# A nanobody against a Methanocorpusculaceae thioesterase-domain protein

The target was a thioesterase domain-containing protein from the archaeal family Methanocorpusculaceae, and the sequence used may be one domain of it.

Target sequence: MHSYVEKIASVGAQANPTFQTLGIEPVSWGGGKAVLKMNVTPAIHNGSGFMQGGFYVILADEAIALAIFAELDAESGAATISETTNFFRGVNEGVIYGVAHVVRKGRRIVFAEGEVRKGSPDGELLSKTIVSYTMTKA

Starting nanobody: QVQLVESGGGLVRTGGSLRLSCAASGSISSLNVFKWYRQAPGLQREWIATIYSKGYVDYASSVEGRFTGSRENEETVYLYLNNLEPEDTAVYYCEVQIVKTGESYWGQGTQVTVSS

The site ran from the target's M1 through a helical stretch including A9, S10, V11 and Q14 to a strand spanning E25 to W29. All three CDR loops of the starting binder touched it. Numbering is sequential along each chain and follows no antibody scheme.

Nothing was tested at the bench, and every structure and binding effect here was computed. Each round made one mutation in the parent, the best design up to that point.

## CDR1 against the strand

The opening round changed K to R at position 35, where the binder's lysine hydrogen-bonded to the backbone of target V27. The mutant was predicted to outbind the starting design and became the parent.

R35 kept that bond and added packing on target S28, plausibly helped by its longer reach and broad guanidinium group. The pose also shifted. Binder W47 gained target V27 and K37, and binder Y52 gained V11, while binder L31, S53 and Q97 each gave up a contact. The benefit may therefore have come partly from reseating the whole binder.

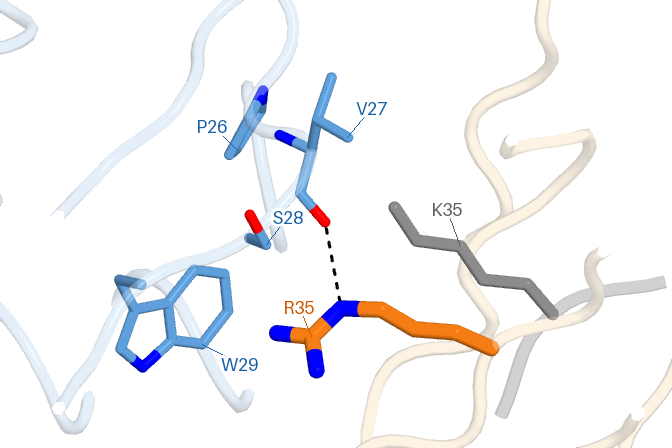
K to R at position 35, with the old side chain in gray, the new one in orange and target P26, V27, S28 and W29 in blue. Only one of the repeated predictions is pictured each time, with dashes for its possible hydrogen bonds; the text counts only contacts that most of the models share.

## The helix and the N-terminus

The next round tried Y to Q at position 52 in CDR2. The tyrosine lay against target A9, V11, G12, P26 and W29 and hydrogen-bonded to the P26 backbone. The model expected binding to fall steeply, and the parent stayed. The mutant could not be placed reliably. Glutamine may have given up the ring's packing while still bringing a sizeable polar group into a largely nonpolar spot.

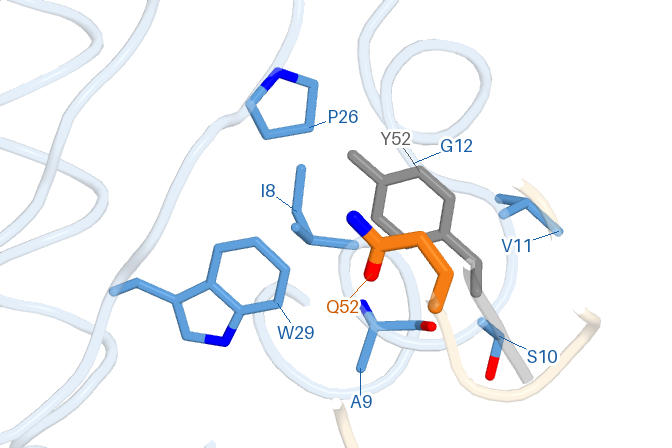
Y to Q at position 52, shown with target I8 through G12, P26 and W29.

In CDR3, K to L at position 100 replaced a lysine that only grazed target M1. What it produced was much weaker predicted binding, and it was dropped. Leucine found no lasting contact with the target. The contacts did not explain so large a loss, though an exposed position may simply suit a charged residue better.

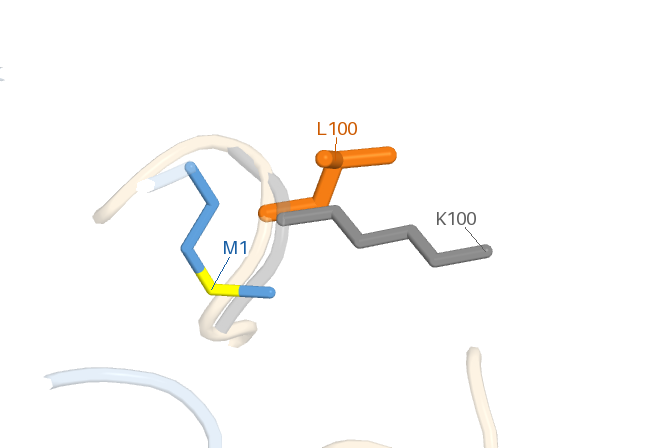
K to L at position 100, beside target M1.

S to E at position 53 altered a CDR2 residue that made a main-chain hydrogen bond with target A9. By the model's account, it appeared to compromise binding severely, so serine was kept. The main-chain bond survived, but binder L31 lost target M1 and binder Y52 lost V11. A longer, charged side chain this close to the helix may have nudged its neighbours away.

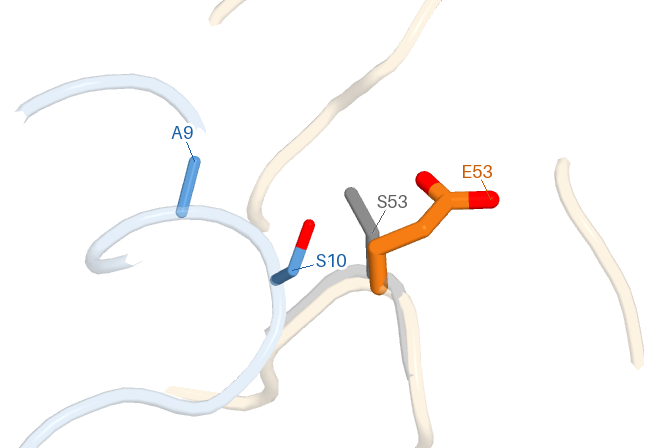
S to E at position 53, next to target A9 and S10.

Y to S at position 52 removed the ring that spanned the target's helix and strand, from A9 to W29. With this mutation, contact with the target was predicted to strengthen, and the mutant became the parent.

S52 hydrogen-bonded to the backbone of target S10 and packed on S10 and V11. Elsewhere, binder T50 gained a hydrogen bond to the target's V27 backbone, and the backbone of binder Y59 bonded to target E25. Serine probably let CDR2 settle closer, trading the ring's packing for hydrogen bonds in a way the longer glutamine could not.

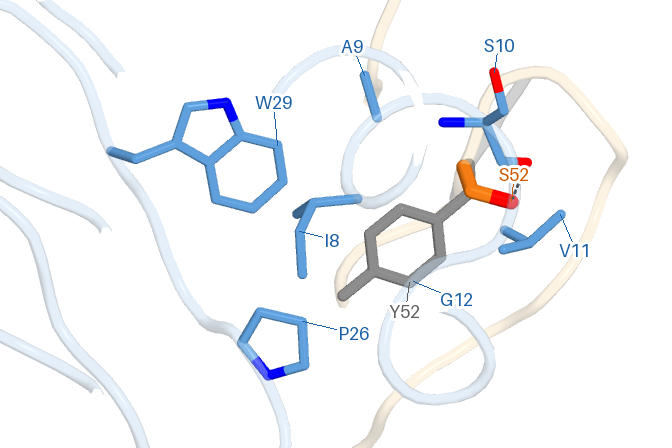
Y to S at position 52, shown with target I8 through G12, P26 and W29.

## Between helix and strand

V to Y at position 33 changed a CDR1 valine resting on target A9 and W29. The modelled verdict was a probable impairment, and a large one, so valine remained. No dependable pose emerged. The space between those target residues may fit a compact nonpolar group but not an aromatic ring.

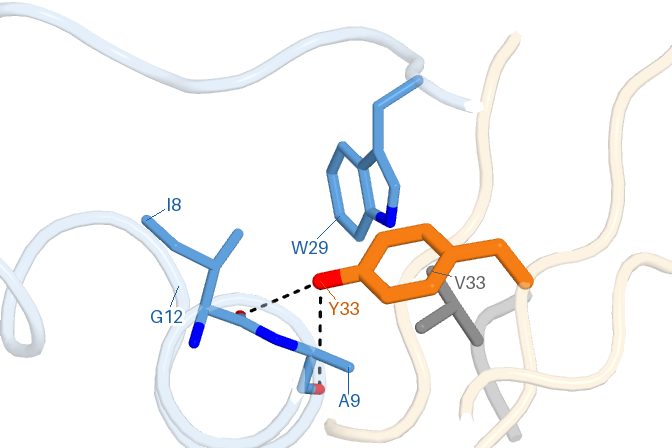
V to Y at position 33, near target I8, A9, G12 and W29.

Next came T to Y at position 50, where the binder's threonine hydrogen-bonded to the backbone of target V27. The mutant was predicted to underperform the parent by a wide margin and was set aside.

Y50 bonded to the backbone of target I8 and packed on G12, P26 and W29, while binder D58 gained a salt bridge with target K37. However, the threonine's bond was gone, along with contacts from binder S52 to S10, K54 to V11 and Y59 to E25. The ring probably gained its contacts by displacing the rest of CDR2.

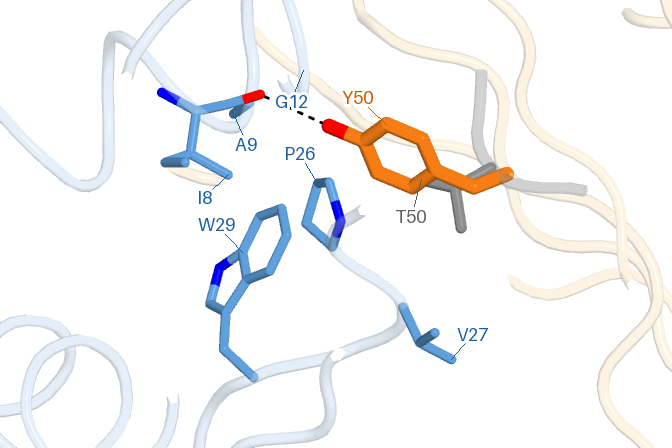
T to Y at position 50, shown with target I8, A9, G12, P26, V27 and W29.

## The flanks of the site

The following round made Y to R at position 59, a binder residue whose backbone hydrogen-bonded to target E25 and K37. Binding was expected to fall, and the parent was retained. R59 kept both bonds, so the contacts offered no explanation. The tyrosine may have helped support the nanobody's own fold.

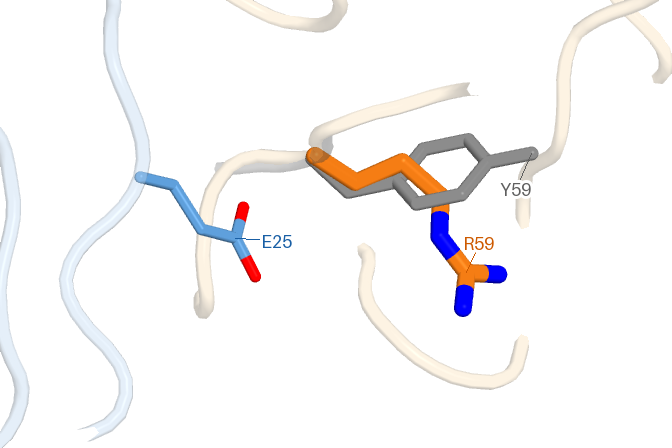
Y to R at position 59, beside target E25.

L to K at position 31 replaced a CDR1 leucine that leaned on target M1 and E6. The result was far weaker computed binding, and the mutation was discarded. The model could not settle on a pose. Although E6 offered an opposite charge, nonpolar packing against the start of the target chain seems to have mattered more.

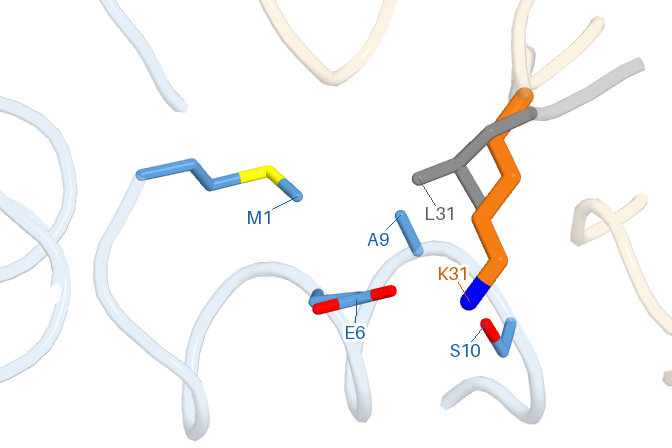
L to K at position 31, overlaid on the parent's pose with target M1, E6, A9 and S10.

V to L at position 99 lengthened a CDR3 side chain that packed on target M1 and A9. In the prediction, this appeared to damage binding badly, so valine stayed. The binder's placement became uncertain. Leucine is nonpolar too, but it branches farther from the backbone, which may have spoiled the fit or the loop's shape.

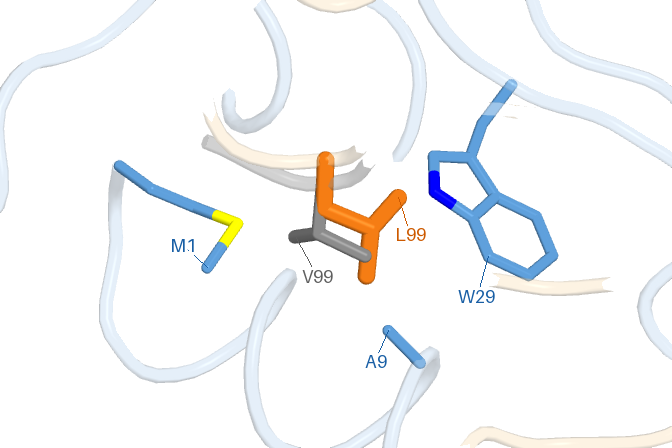
V to L at position 99, near target M1, A9 and W29.

## Along CDR2

K to H at position 54 replaced a binder lysine that packed on target S10 and V11 and shared a main-chain hydrogen bond with S10. Contact with the target was expected to weaken greatly, and the parent stood. The mutant docked differently, with H54 against target A9, P26 and W29. The flexible lysine may have suited the original pose better than a rigid ring did.

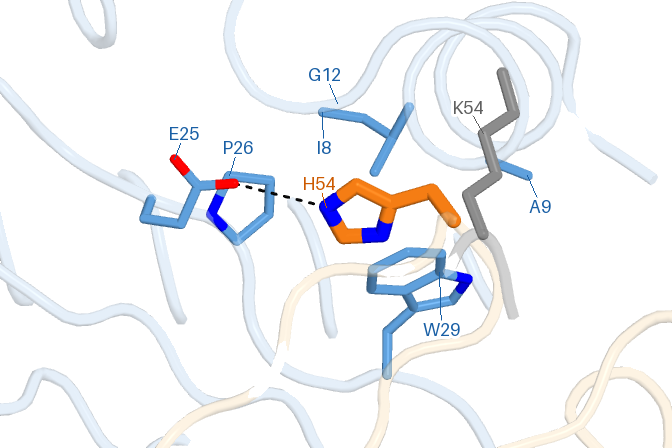
K to H at position 54, with the parent overlaid on the mutant's pose near target I8, A9, G12, E25, P26 and W29.

D to S at position 58 changed a binder aspartate that sat against target E25, another negatively charged residue. The model called it a probable improvement of large size, and it was carried forward as the parent.

S58 still packed on E25 and now hydrogen-bonded to it, and binder E64 no longer lay near that glutamate. Binder L31 picked up target S10, while S52 lost its packing on S10 and Y59 its bond to E25. Replacing charge repulsion with a hydrogen bond was the likeliest source of the gain.

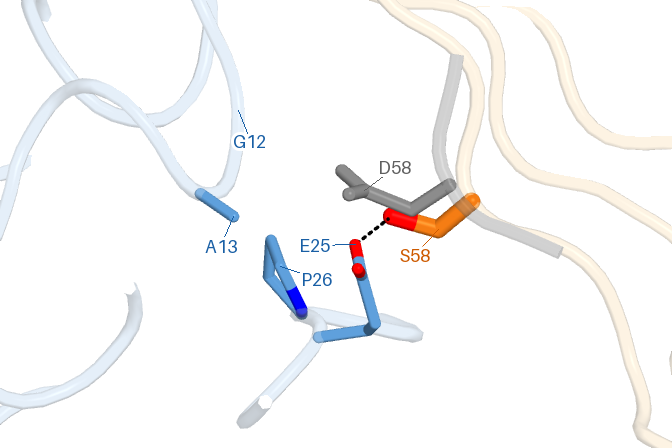
D to S at position 58, shown with target G12, A13, E25 and P26.

## CDR3 near W29 and M1

Q to Y at position 97 of the binder removed a glutamine that hydrogen-bonded to the backbone of target W29. The mutant was predicted to fall far short of the parent and was not kept. It had no trustworthy pose, possibly because a bulky ring could not reproduce the amide's bond in the space available.

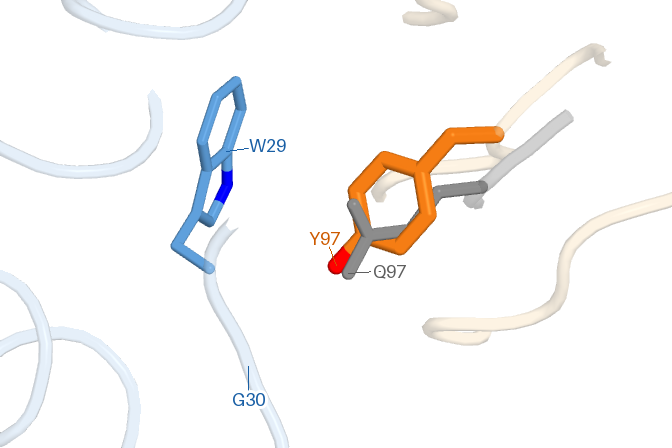
Q to Y at binder position 97, beside target W29 and G30.

V to W at position 99 put the largest side chain in place of the valine touching target M1 and A9. The model expected binding to drop sharply, and the parent was unchanged. W99 kept both contacts and reached target E6, and binder T50 gained W29. The added contacts did not account for the loss, but as with leucine, the shape may have suited this spot poorly.

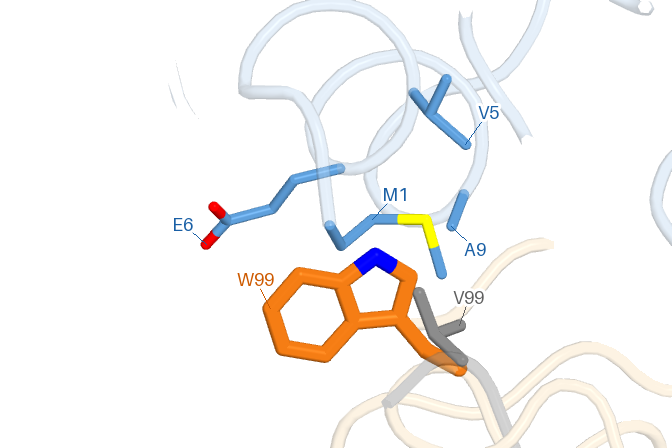
V to W at position 99, near target M1, V5, E6 and A9.

## The V27 backbone and its surroundings

R to K at position 35 restored the original residue in place of the arginine that bonded to the target's V27 backbone and packed on S28. This gave weaker predicted binding, so arginine stayed. Lysine kept the packing but lost the hydrogen bond, suggesting that arginine reached the strand more dependably.

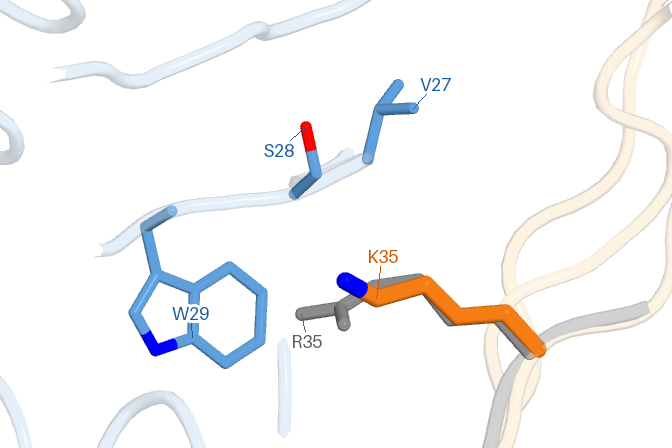
R to K at position 35, with target V27, S28 and W29.

T to Y at position 50 was then tried in the parent carrying S58, again replacing the threonine bonded to the target's V27 backbone. According to the model, it appeared to compromise binding, by a smaller margin than before, and threonine was retained.

Y50 made the same contacts as earlier, and binder Y56 gained target G12, A13 and E25. But binder W47 lost target Y97, K54 lost V11, and S58 lost its bond to E25. In both backgrounds, the ring seemed to disturb neighbouring contacts worth more than those it added.

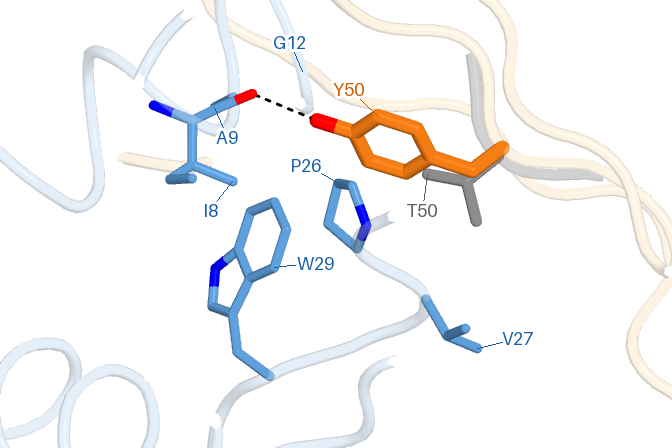
T to Y at position 50 in the S58 background, with target I8, A9, G12, P26, V27 and W29.

## Side chains facing the helix

S to D at position 52 replaced the binder serine that bonded to the backbone of target S10 and packed on V11. With it, contact was predicted to weaken drastically, and serine was kept. No reliable pose was found. Aspartate normally cannot donate a side-chain hydrogen bond, and burying its charge against the helix was probably costly.

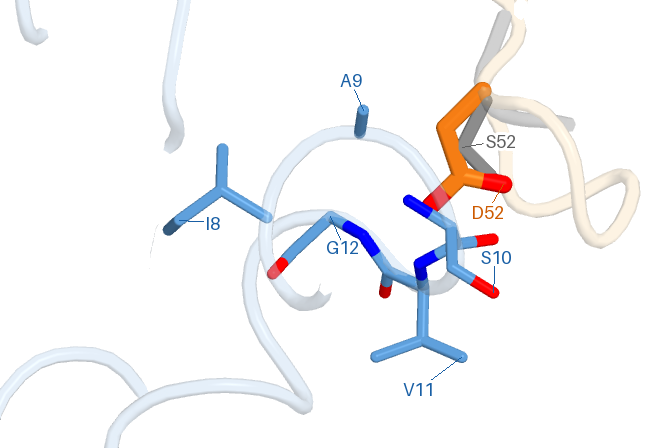
S to D at position 52, overlaid on the parent's pose with target I8 through G12.

V to I at position 99 added one carbon to the valine resting on target M1 and A9. The computed outcome was a probable wash, and the parent stayed. I99 kept both contacts and also touched target W29. Isoleucine, like valine and unlike leucine or tryptophan, branches at the beta carbon, which may be what this position required.

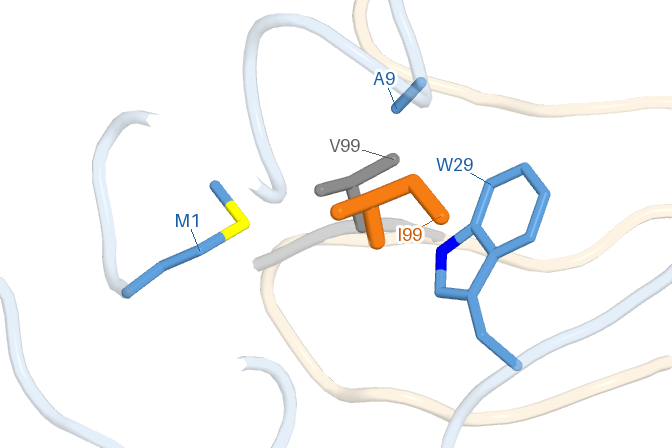
V to I at position 99, near target M1, A9 and W29.

## The resulting interface

The best design combined K to R at position 35, Y to S at position 52 and D to S at position 58. It was predicted to bind far better than the starting nanobody, with a confidently modelled interface.

Final nanobody: QVQLVESGGGLVRTGGSLRLSCAASGSISSLNVFRWYRQAPGLQREWIATISSKGYVSYASSVEGRFTGSRENEETVYLYLNNLEPEDTAVYYCEVQIVKTGESYWGQGTQVTVSS

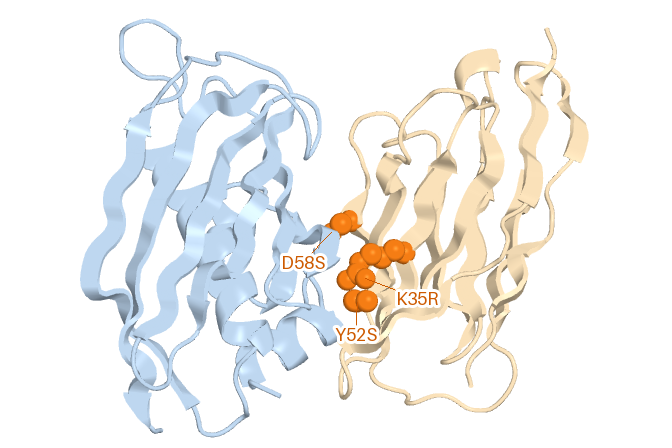
The final complex, with the target in pale blue, the binder in pale orange and the side chains that differ from the start as orange spheres.

## What the target wants from a binder

The predictions favored hydrogen bonds to the target's exposed backbone. Along the strand, binder R35 and T50 bonded to V27, and binder Q97 to W29. At the helix, a small neutral serine served best at position 52, with the main chains of binder S53 and K54 holding A9 and S10. Opposite target E25, the model strongly preferred a neutral hydrogen-bond donor to an acid at position 58.

The nonpolar patch around target M1, A9 and W29 was best met by modest aliphatic side chains: leucine at binder position 31, valine at 33, and valine or isoleucine at 99. Binder Y56 covered target V11 and Q14, and framework residues W47, S61 and E64 extended the interface across K37, N39, V95 and Y97, although none of these four binder positions was mutated.

The predictions argued against aromatic rings at binder positions 33, 50, 54, 97 and 99, leucine at 99, glutamine at 52, acids at 52 and 53, and lysine at 31. They also favored keeping binder Y59 and K100, for reasons the contacts did not reveal. Overall, they rewarded a close fit that preserved neighbouring hydrogen bonds over a larger side chain that touched more of the target.